# Side-chain recognition between a minibinder and preprotein translocase G

The helical surface of preprotein translocase G from Aeromonas mixes hydrocarbon side chains with charged and polar ones. A partner can profit from covering the hydrocarbon, but pays for each polar group that it takes from water without offering a bond in return. The problem for the 93-residue minibinder examined here is which kind of contact to make where.

Target sequence: MTITEQCIALAHHFRLGLHVESALLLPSVVEQALQALPPEQHRDAVTIVSALLACQERHDWLGLADWLAVEFATLLATLNNCSE

Starting binder: HRKSRIKKLVKKLLKALGIPESKVDKDELVNSLSEKEEKIYEKALKKFLSEEFRSFLGRIANIASPELAKAFYNFIGNDILDVIEEPLGINLQ

Folding the sequences together gives this model.
């Protein structure tokens, strides 16, 4: 399962209300993503991750899922299409 | 003994987050958990308090920033706390 597929699956779990279980998996997904992304994309990655983490303060689990499944997954998709 | 372990872990969580123990009835919280919730909650608490999570925060601080590592610390700790608040009806806002 690709990092992008993991993000989408995890977002689905957040939407289902399984936010404690999902939060336990998020660190591994984010670390793998940061290790795979080139350094020039780390600022964008940090911005997206910071925004999704901030959703917790507002109890906005659906917003968190959107940041993860749309914004972060879109950034990770560039790994496959960057040169091509 | 799981309930007893969970109570000890909750005490550590509250200390880590700077929350007075008087805001949470640990006995009421643990007794309100289903068997499934007990497994999830204990796992989350152990991970949050673990050396492995501390090592993760150090790696994130190196790869990205100390600020992001702190955000993860607060995120996980407060997510666990939100589960406590919802079953007990505690409002921290």
């Amino acid at each position: 399962m690709t990092i992008t597929e993991q993000c989408i699956a995890l977002a689905h779990h957040f939407r289902l209300g399984l936010h404690v279980e999902s939060a336990l998996l998020l660190p591994s997904v984010v670390e793998q993503a940061l290790q795979a992304l080139p350094p020039e994309q780390h600022r964008d990655a940090v911005t997206i991750v910071s925004a999704l983490l901030a959703c917790q303060e507002r109890h906005d689990w659906l917003g968190l899922a959107d940041w993860l499944a749309v914004e972060f997954a879109t950034l990770l998709a560039t790994l496959n299409n960057c040169s091509e | 003994h799981r309930k007893s372990r969970i109570k000890k872990l909750v005490k550590k969580l509250l200390k880590a987050l700077g929350i007075p123990e008087s805001k949470v009835d640990k006995d009421e919280l643990v007794n309100s958990l289903s068997e499934k919730e007990e497994k999830i909650y204990e796992k989350a608490l152990k991970k949050f308090l673990s050396e492995e999570f501390r090592s993760f925060l150090g790696r994130i601080a190196n790869i990205a920033s100390p600020e992001l590592a702190k955000a993860f610390y607060n995120f996980i700790g407060n997510d666990i706390l939100d589960v406590i608040e919802e079953p007990l009806g505690i409002n921290l806002q």

All structures and binding effects described here are computed, and none has been measured. Each round compares a variant with the working design, the best one up to that point.

## Round 1: D82->N

Binder D82, on helix 5, forms a hydrogen bond with target Q56. Introduced into the starting design, D82->N produces no net change in predicted binding. The asparagine only grazes target Q56 and H59, which suggests that the original bond is worth little overall. D82 stays.

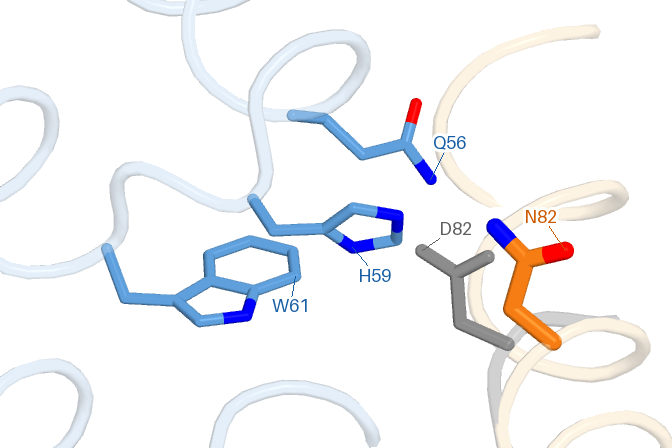
D82->N near target Q56, H59 and W61, with the old side chain gray, the new one orange and target residues blue. Only one of the repeated predictions is pictured each time, with dashes for its possible hydrogen bonds; the text follows the consensus of the predictions, so the two can differ.

## Round 2: K47->Y

On binder helix 3, K47 lies against target L24 and donates a hydrogen bond to its backbone. The short version for K47->Y: far better predicted binding.

Tyrosine gives up the hydrogen bond, keeps L24 and reaches target P27. A broad ring probably covers these nonpolar side chains better than a flexible, charged lysine can. Y47 enters the working design.

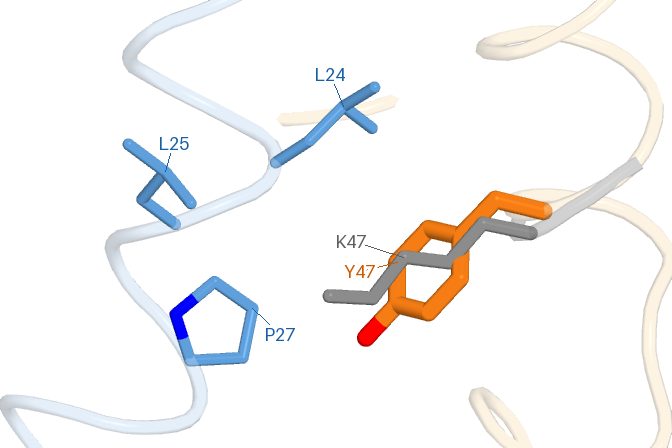
K47->Y beside target L24, L25 and P27.

## Round 3: L68->F

Binder L68, on helix 5, rests on target V46 and V49. With L68->F in place, the target is predicted to be engaged about as well as by the working design. The ring adds target V30 to the existing contacts, but leucine apparently covers this hydrophobic patch well enough, and it is retained.

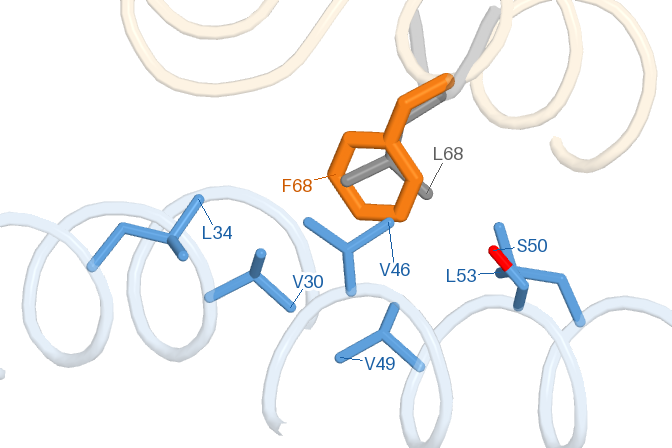
L68->F among target V30, L34, V46, V49, S50 and L53.

## Round 4: A71->M

The methyl group of A71, on binder helix 5, just brushes target L53. Introduced into the working design, A71->M leaves modelled binding essentially unchanged. Methionine extends onto target S50 and L53, though the cost of ordering its flexible chain may cancel the added burial. A71 remains.

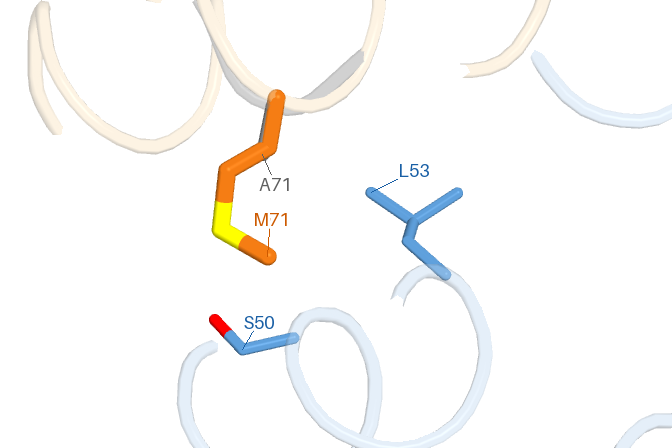
A71->M next to target S50 and L53.

## Round 5: I40->L

I40, on binder helix 3, contacts target V20 and E21. The short version for I40->L: no change is expected. Leucine meets the same partners, and binder F75 picks up target F14. The site seems indifferent to where this side chain branches, and I40 is kept.

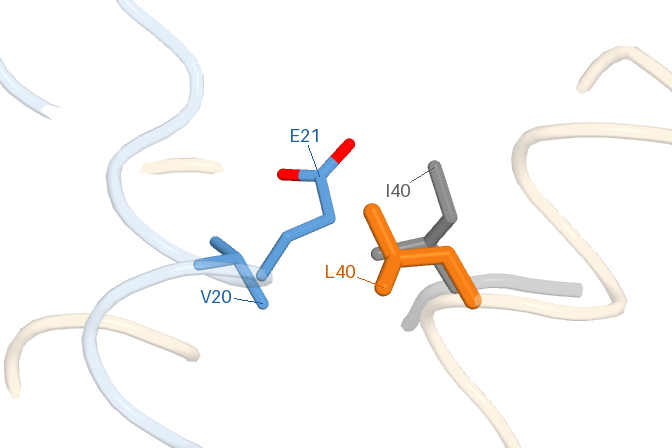
I40->L against target V20 and E21.

## Round 6: F75->V

F75 projects from binder helix 5 into a pocket lined by target A23, L26, L53, Q56, W61 and L64. With F75->V in place, the target is predicted to be engaged worse than by the working design.

Valine reaches only target L53, Q56 and E57. Binder I76 also loses target A23, while binder D79 leaves target V20 and shifts its hydrogen bond from H19 to Q56. The large ring probably both fills the pocket and seats the surrounding helix. F75 stays.

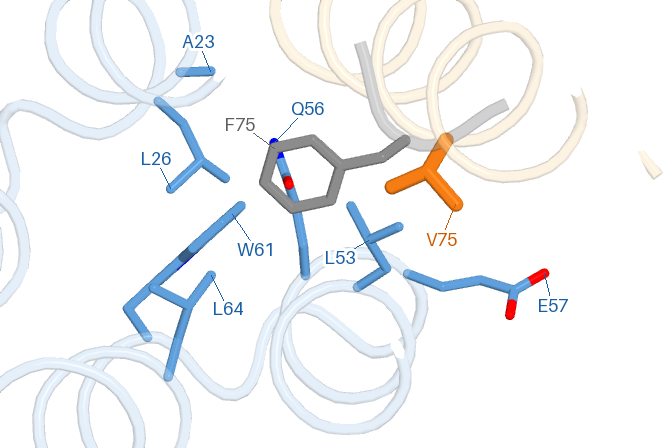
F75->V amid target A23, L26, L53, Q56, E57, W61 and L64.

## Round 7: F72->Y

One turn away on helix 5, binder F72 sits among target L26, P27, V30 and L53. Introduced into the working design, F72->Y produces a predicted loss in binding.

Tyrosine preserves these contacts and even forms a hydrogen bond to the backbone of target L26. A plausible explanation is that stripping water from the hydroxyl in such nonpolar surroundings costs more than the bond returns. F72 is retained.

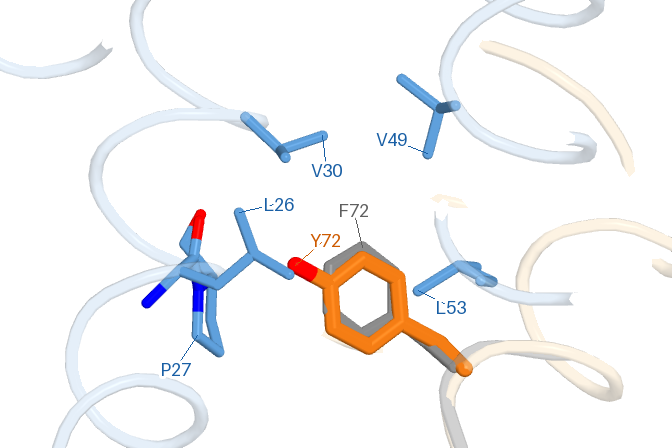
F72->Y surrounded by target L26, P27, V30, V49 and L53.

## Round 8: F56->V

F56, on binder helix 4, lies across target P27 and E31. For F56->V, the predicted result is no change in binding. Valine keeps both partners, and among several shifts elsewhere, binder F53 takes over from Y47 against target P27. Such repacking may compensate for the missing ring. The working design keeps F56.

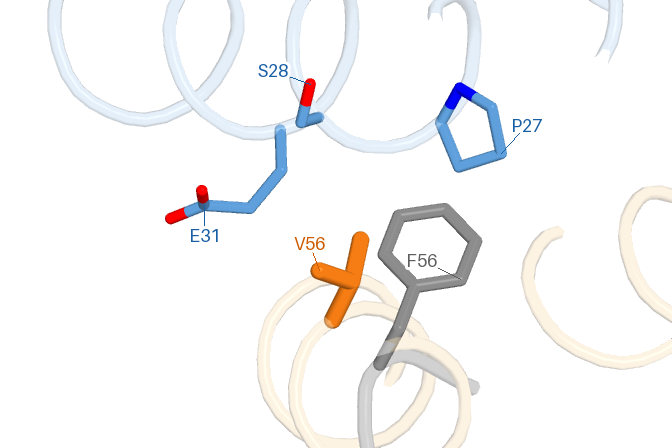
F56->V near target P27, S28 and E31.

## Round 9: V83->N

Binder V83, on helix 5, touches target V20. With V83->N in place, computed engagement of the target about matches that of the working design. Asparagine retains V20 and forms a hydrogen bond to target H19, perhaps merely exchanging a bond to water for one of similar value. V83 remains.

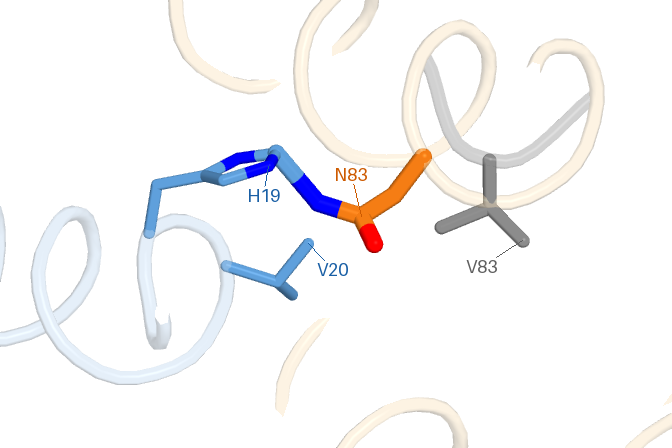
V83->N beside target H19 and V20.

## Round 10: F75->Q and N78->P

On binder helix 5, F75 occupies the pocket around target L26, L53 and W61, while N78 skims target Q56. Introduced together, F75->Q and N78->P produce a loss in predicted binding.

Glutamine contacts only target L53 and E57, proline finds no lasting partner, and binder I76 and D79 lose contacts as they do with valine at 75. Vacating the pocket is a likely cause, but proline can also distort a helix, and the effects cannot be separated. Neither replacement is kept.

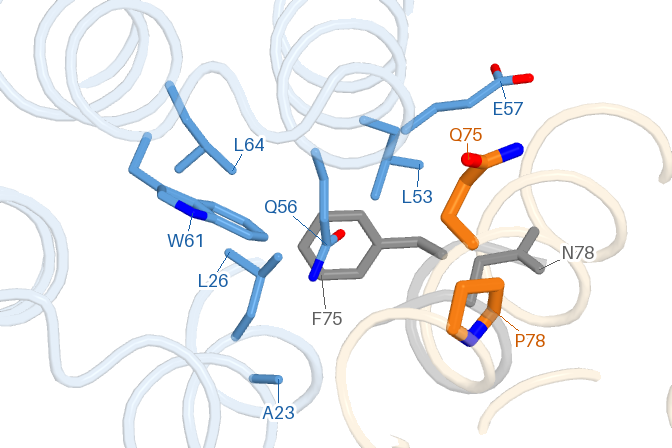
F75->Q and N78->P with target A23, L26, L53, Q56, E57, W61 and L64.

## Round 11: D79->T

D79, on binder helix 5, forms a hydrogen bond with target H19 and also presses against target V20 and W61. The short version for D79->T: better binding is predicted.

Threonine lets go of H19 and settles against target V20, A23 and W61. This largely nonpolar setting probably accepts a small neutral residue with a methyl group more readily than a carboxylate, which is costly to desolvate. T79 joins Y47 in the working design.

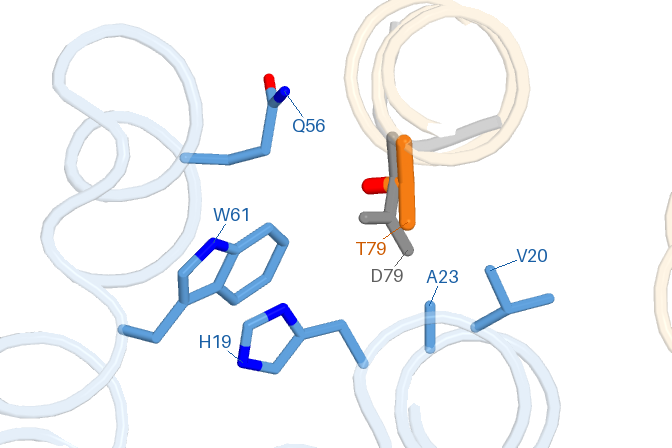
D79->T among target H19, V20, A23, Q56 and W61.

## Round 12: K43->Y and N78->S

K43, on binder helix 3, leans on target L24, and N78, on helix 5, makes glancing contact with target Q56. With K43->Y and N78->S in place, the target is expected to be engaged worse than by the working design.

Both new residues keep the old partners, but binder Y47 loses target P27 and binder L68 loses target S50. A second tyrosine one turn from Y47 may displace it, although the serine could also contribute. The pair is set aside.

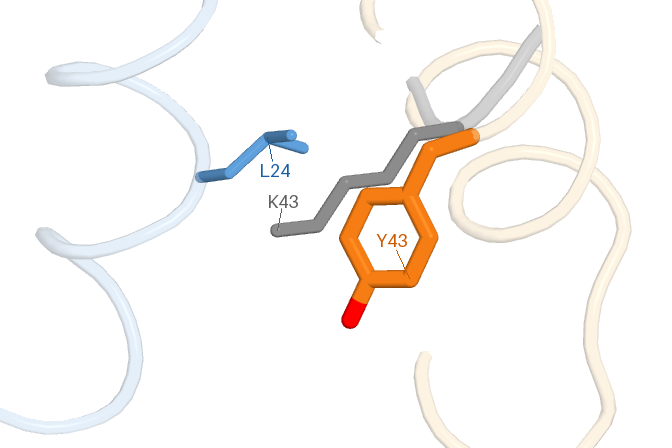
K43->Y next to target L24.

## Round 13: F72->N and I76->V

On binder helix 5, F72 contacts target L26, P27, V30 and L53, and I76 covers target A23. Introduced into the working design, F72->N and I76->V lower the modelled binding.

Asparagine scarcely reaches target L53, and valine only brushes target A23 and P27. Lost hydrophobic burial is the probable reason, with each replacement's share unknown. F72 and I76 stay.

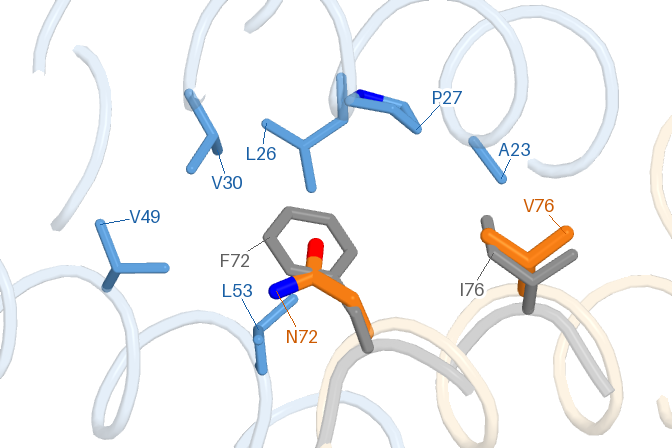
F72->N and I76->V facing target A23, L26, P27, V30, V49 and L53.

## Round 14: Y41->I and I60->M

Y41, on binder helix 3, has no persistent contact with the target, and I60, on helix 4, now only grazes target E31 and L34. In brief, Y41->I with I60->M is predicted to improve binding.

I41 likewise stays clear of the target, whereas M60 lies firmly against E31 and L34, and binder F72 regains target V49. Methionine's longer reach plausibly closes a gap, but an indirect effect of I41 cannot be excluded. Both replacements are carried forward.

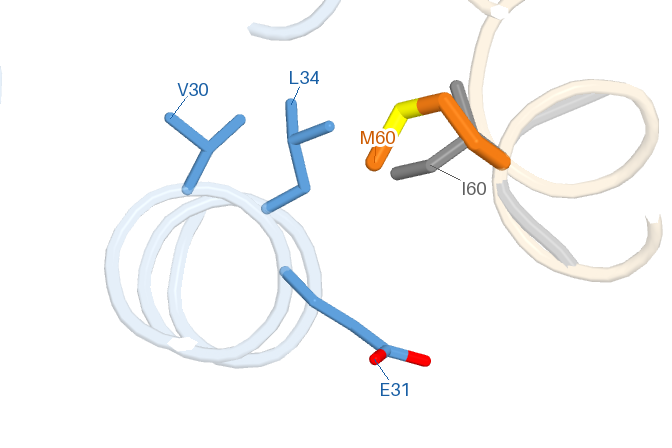
I60->M beside target V30, E31 and L34.

## Round 15: D82->Q

In the working design, binder D82 on helix 5 forms hydrogen bonds with target Q56 and H59. With D82->Q in place, the target is predicted to be engaged about equally well. Glutamine bonds to H59 and rests against it, releasing Q56. As with asparagine, the negative charge appears dispensable. D82 is retained.

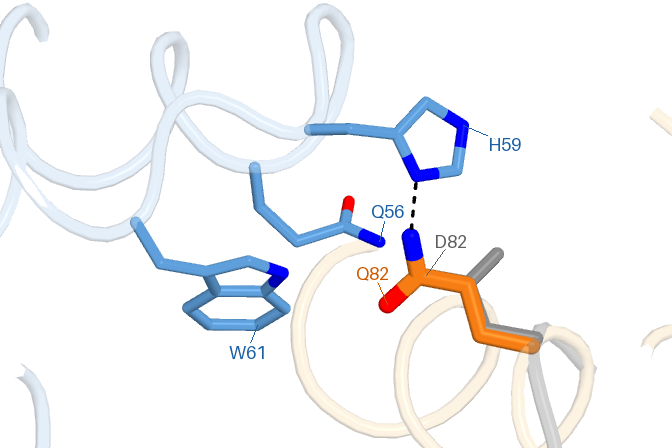
D82->Q near target Q56, H59 and W61.

## Round 16: S65->D

S65 lies in the loop between binder helices 4 and 5, without a stable partner on the target. Introduced into the working design, S65->D produces no net change in computed binding. Aspartate makes only marginal contact with target V46 and probably remains mostly in water. S65 stays.

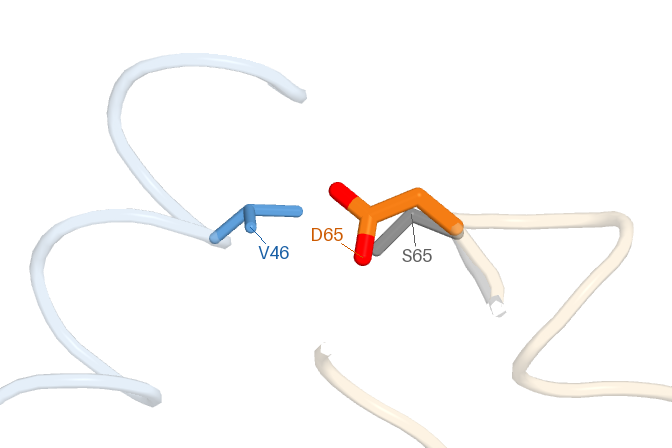
S65->D near target V46.

## Round 17: I40->L

Binder I40 still meets target V20 and E21, but helix 3 now carries I41 and Y47. The short version for I40->L in this setting: no predicted change. Leucine again keeps both partners while binder F75 gains target F14, supporting the inference that the two isomers are interchangeable here. I40 remains.

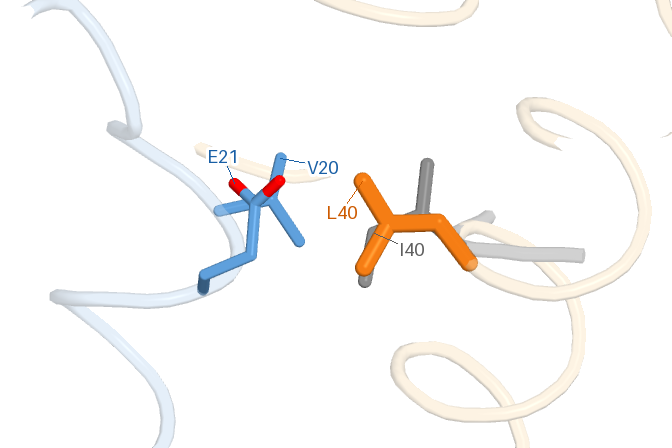
I40->L alongside target V20 and E21.

## Round 18: F56->L

Binder F56 covers target P27 and E31, now with M60 one turn along helix 4. With F56->L in place, the target is predicted to be engaged worse than by the working design.

Leucine keeps P27 but trades E31 for target S28. Binder M60 slips from target L34 to V30, and binder K43 and L68 lose target L24 and S50, respectively. Because valine is tolerated in round 8, loss of the ring alone is a poor explanation; leucine's shape or the changed neighbours may matter more. F56 is kept.

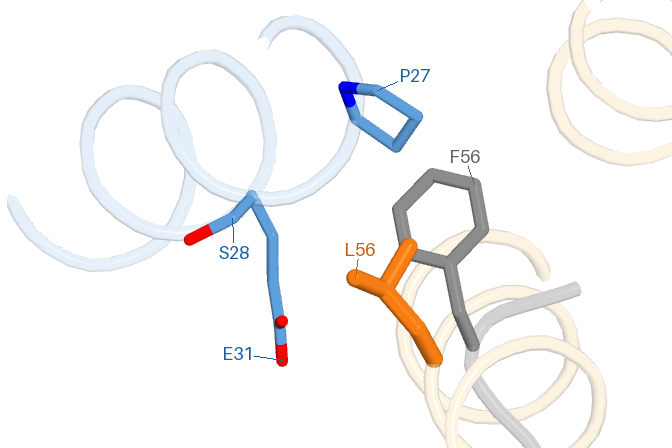
F56->L beside target P27, S28 and E31.

## The resulting design

The best design of the series is that of round 14, which combines K47->Y, D79->T, Y41->I and I60->M. Its predicted binding is far better than that of the start, and its interface is modelled with confidence.

Final binder: HRKSRIKKLVKKLLKALGIPESKVDKDELVNSLSEKEEKIIEKALKYFLSEEFRSFLGRMANIASPELAKAFYNFIGNTILDVIEEPLGINLQ

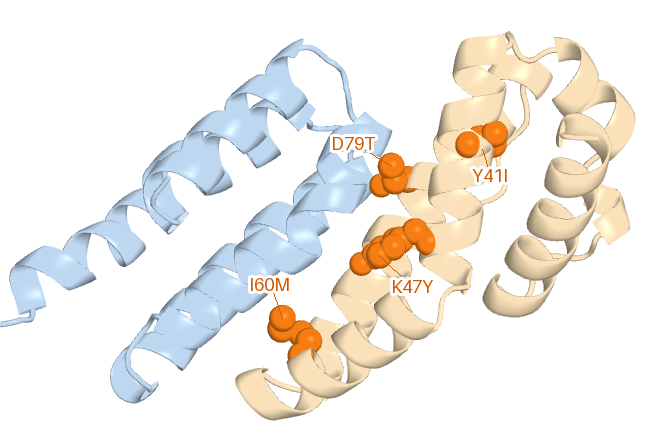
The whole final complex, with the target pale blue, the binder pale orange and side chains that differ from the start as orange spheres.

## What this target wants from a binder

The predictions favor a hydrophobic core on binder helix 5: phenylalanine at 72 against target L26, P27 and V30, and phenylalanine at 75 in the pocket bounded by target L53, W61 and L64. Binder I76 flanks these rings, leucine or phenylalanine serves at 68, and threonine is preferred to aspartate at 79.

On binder helix 3, they strongly favor tyrosine over lysine at 47, covering target L24 and P27, and accept isoleucine or leucine at 40. On helix 4, the favored arrangement has F56, a salt bridge from R59 to target E31, and M60 reaching target L34, although methionine is assessed only together with I41.

The predictions argue against valine at binder position 75, tyrosine at 72 and, in the final setting, leucine at 56. They also disfavor the binder pairs Q75 with P78, N72 with V76, and Y43 with S78. Extra bulk at 68 or 71 and polar replacements at 65, 82 or 83 bring no expected gain. Across this site, well-fitted nonpolar contact appears to count for more than additional hydrogen bonds.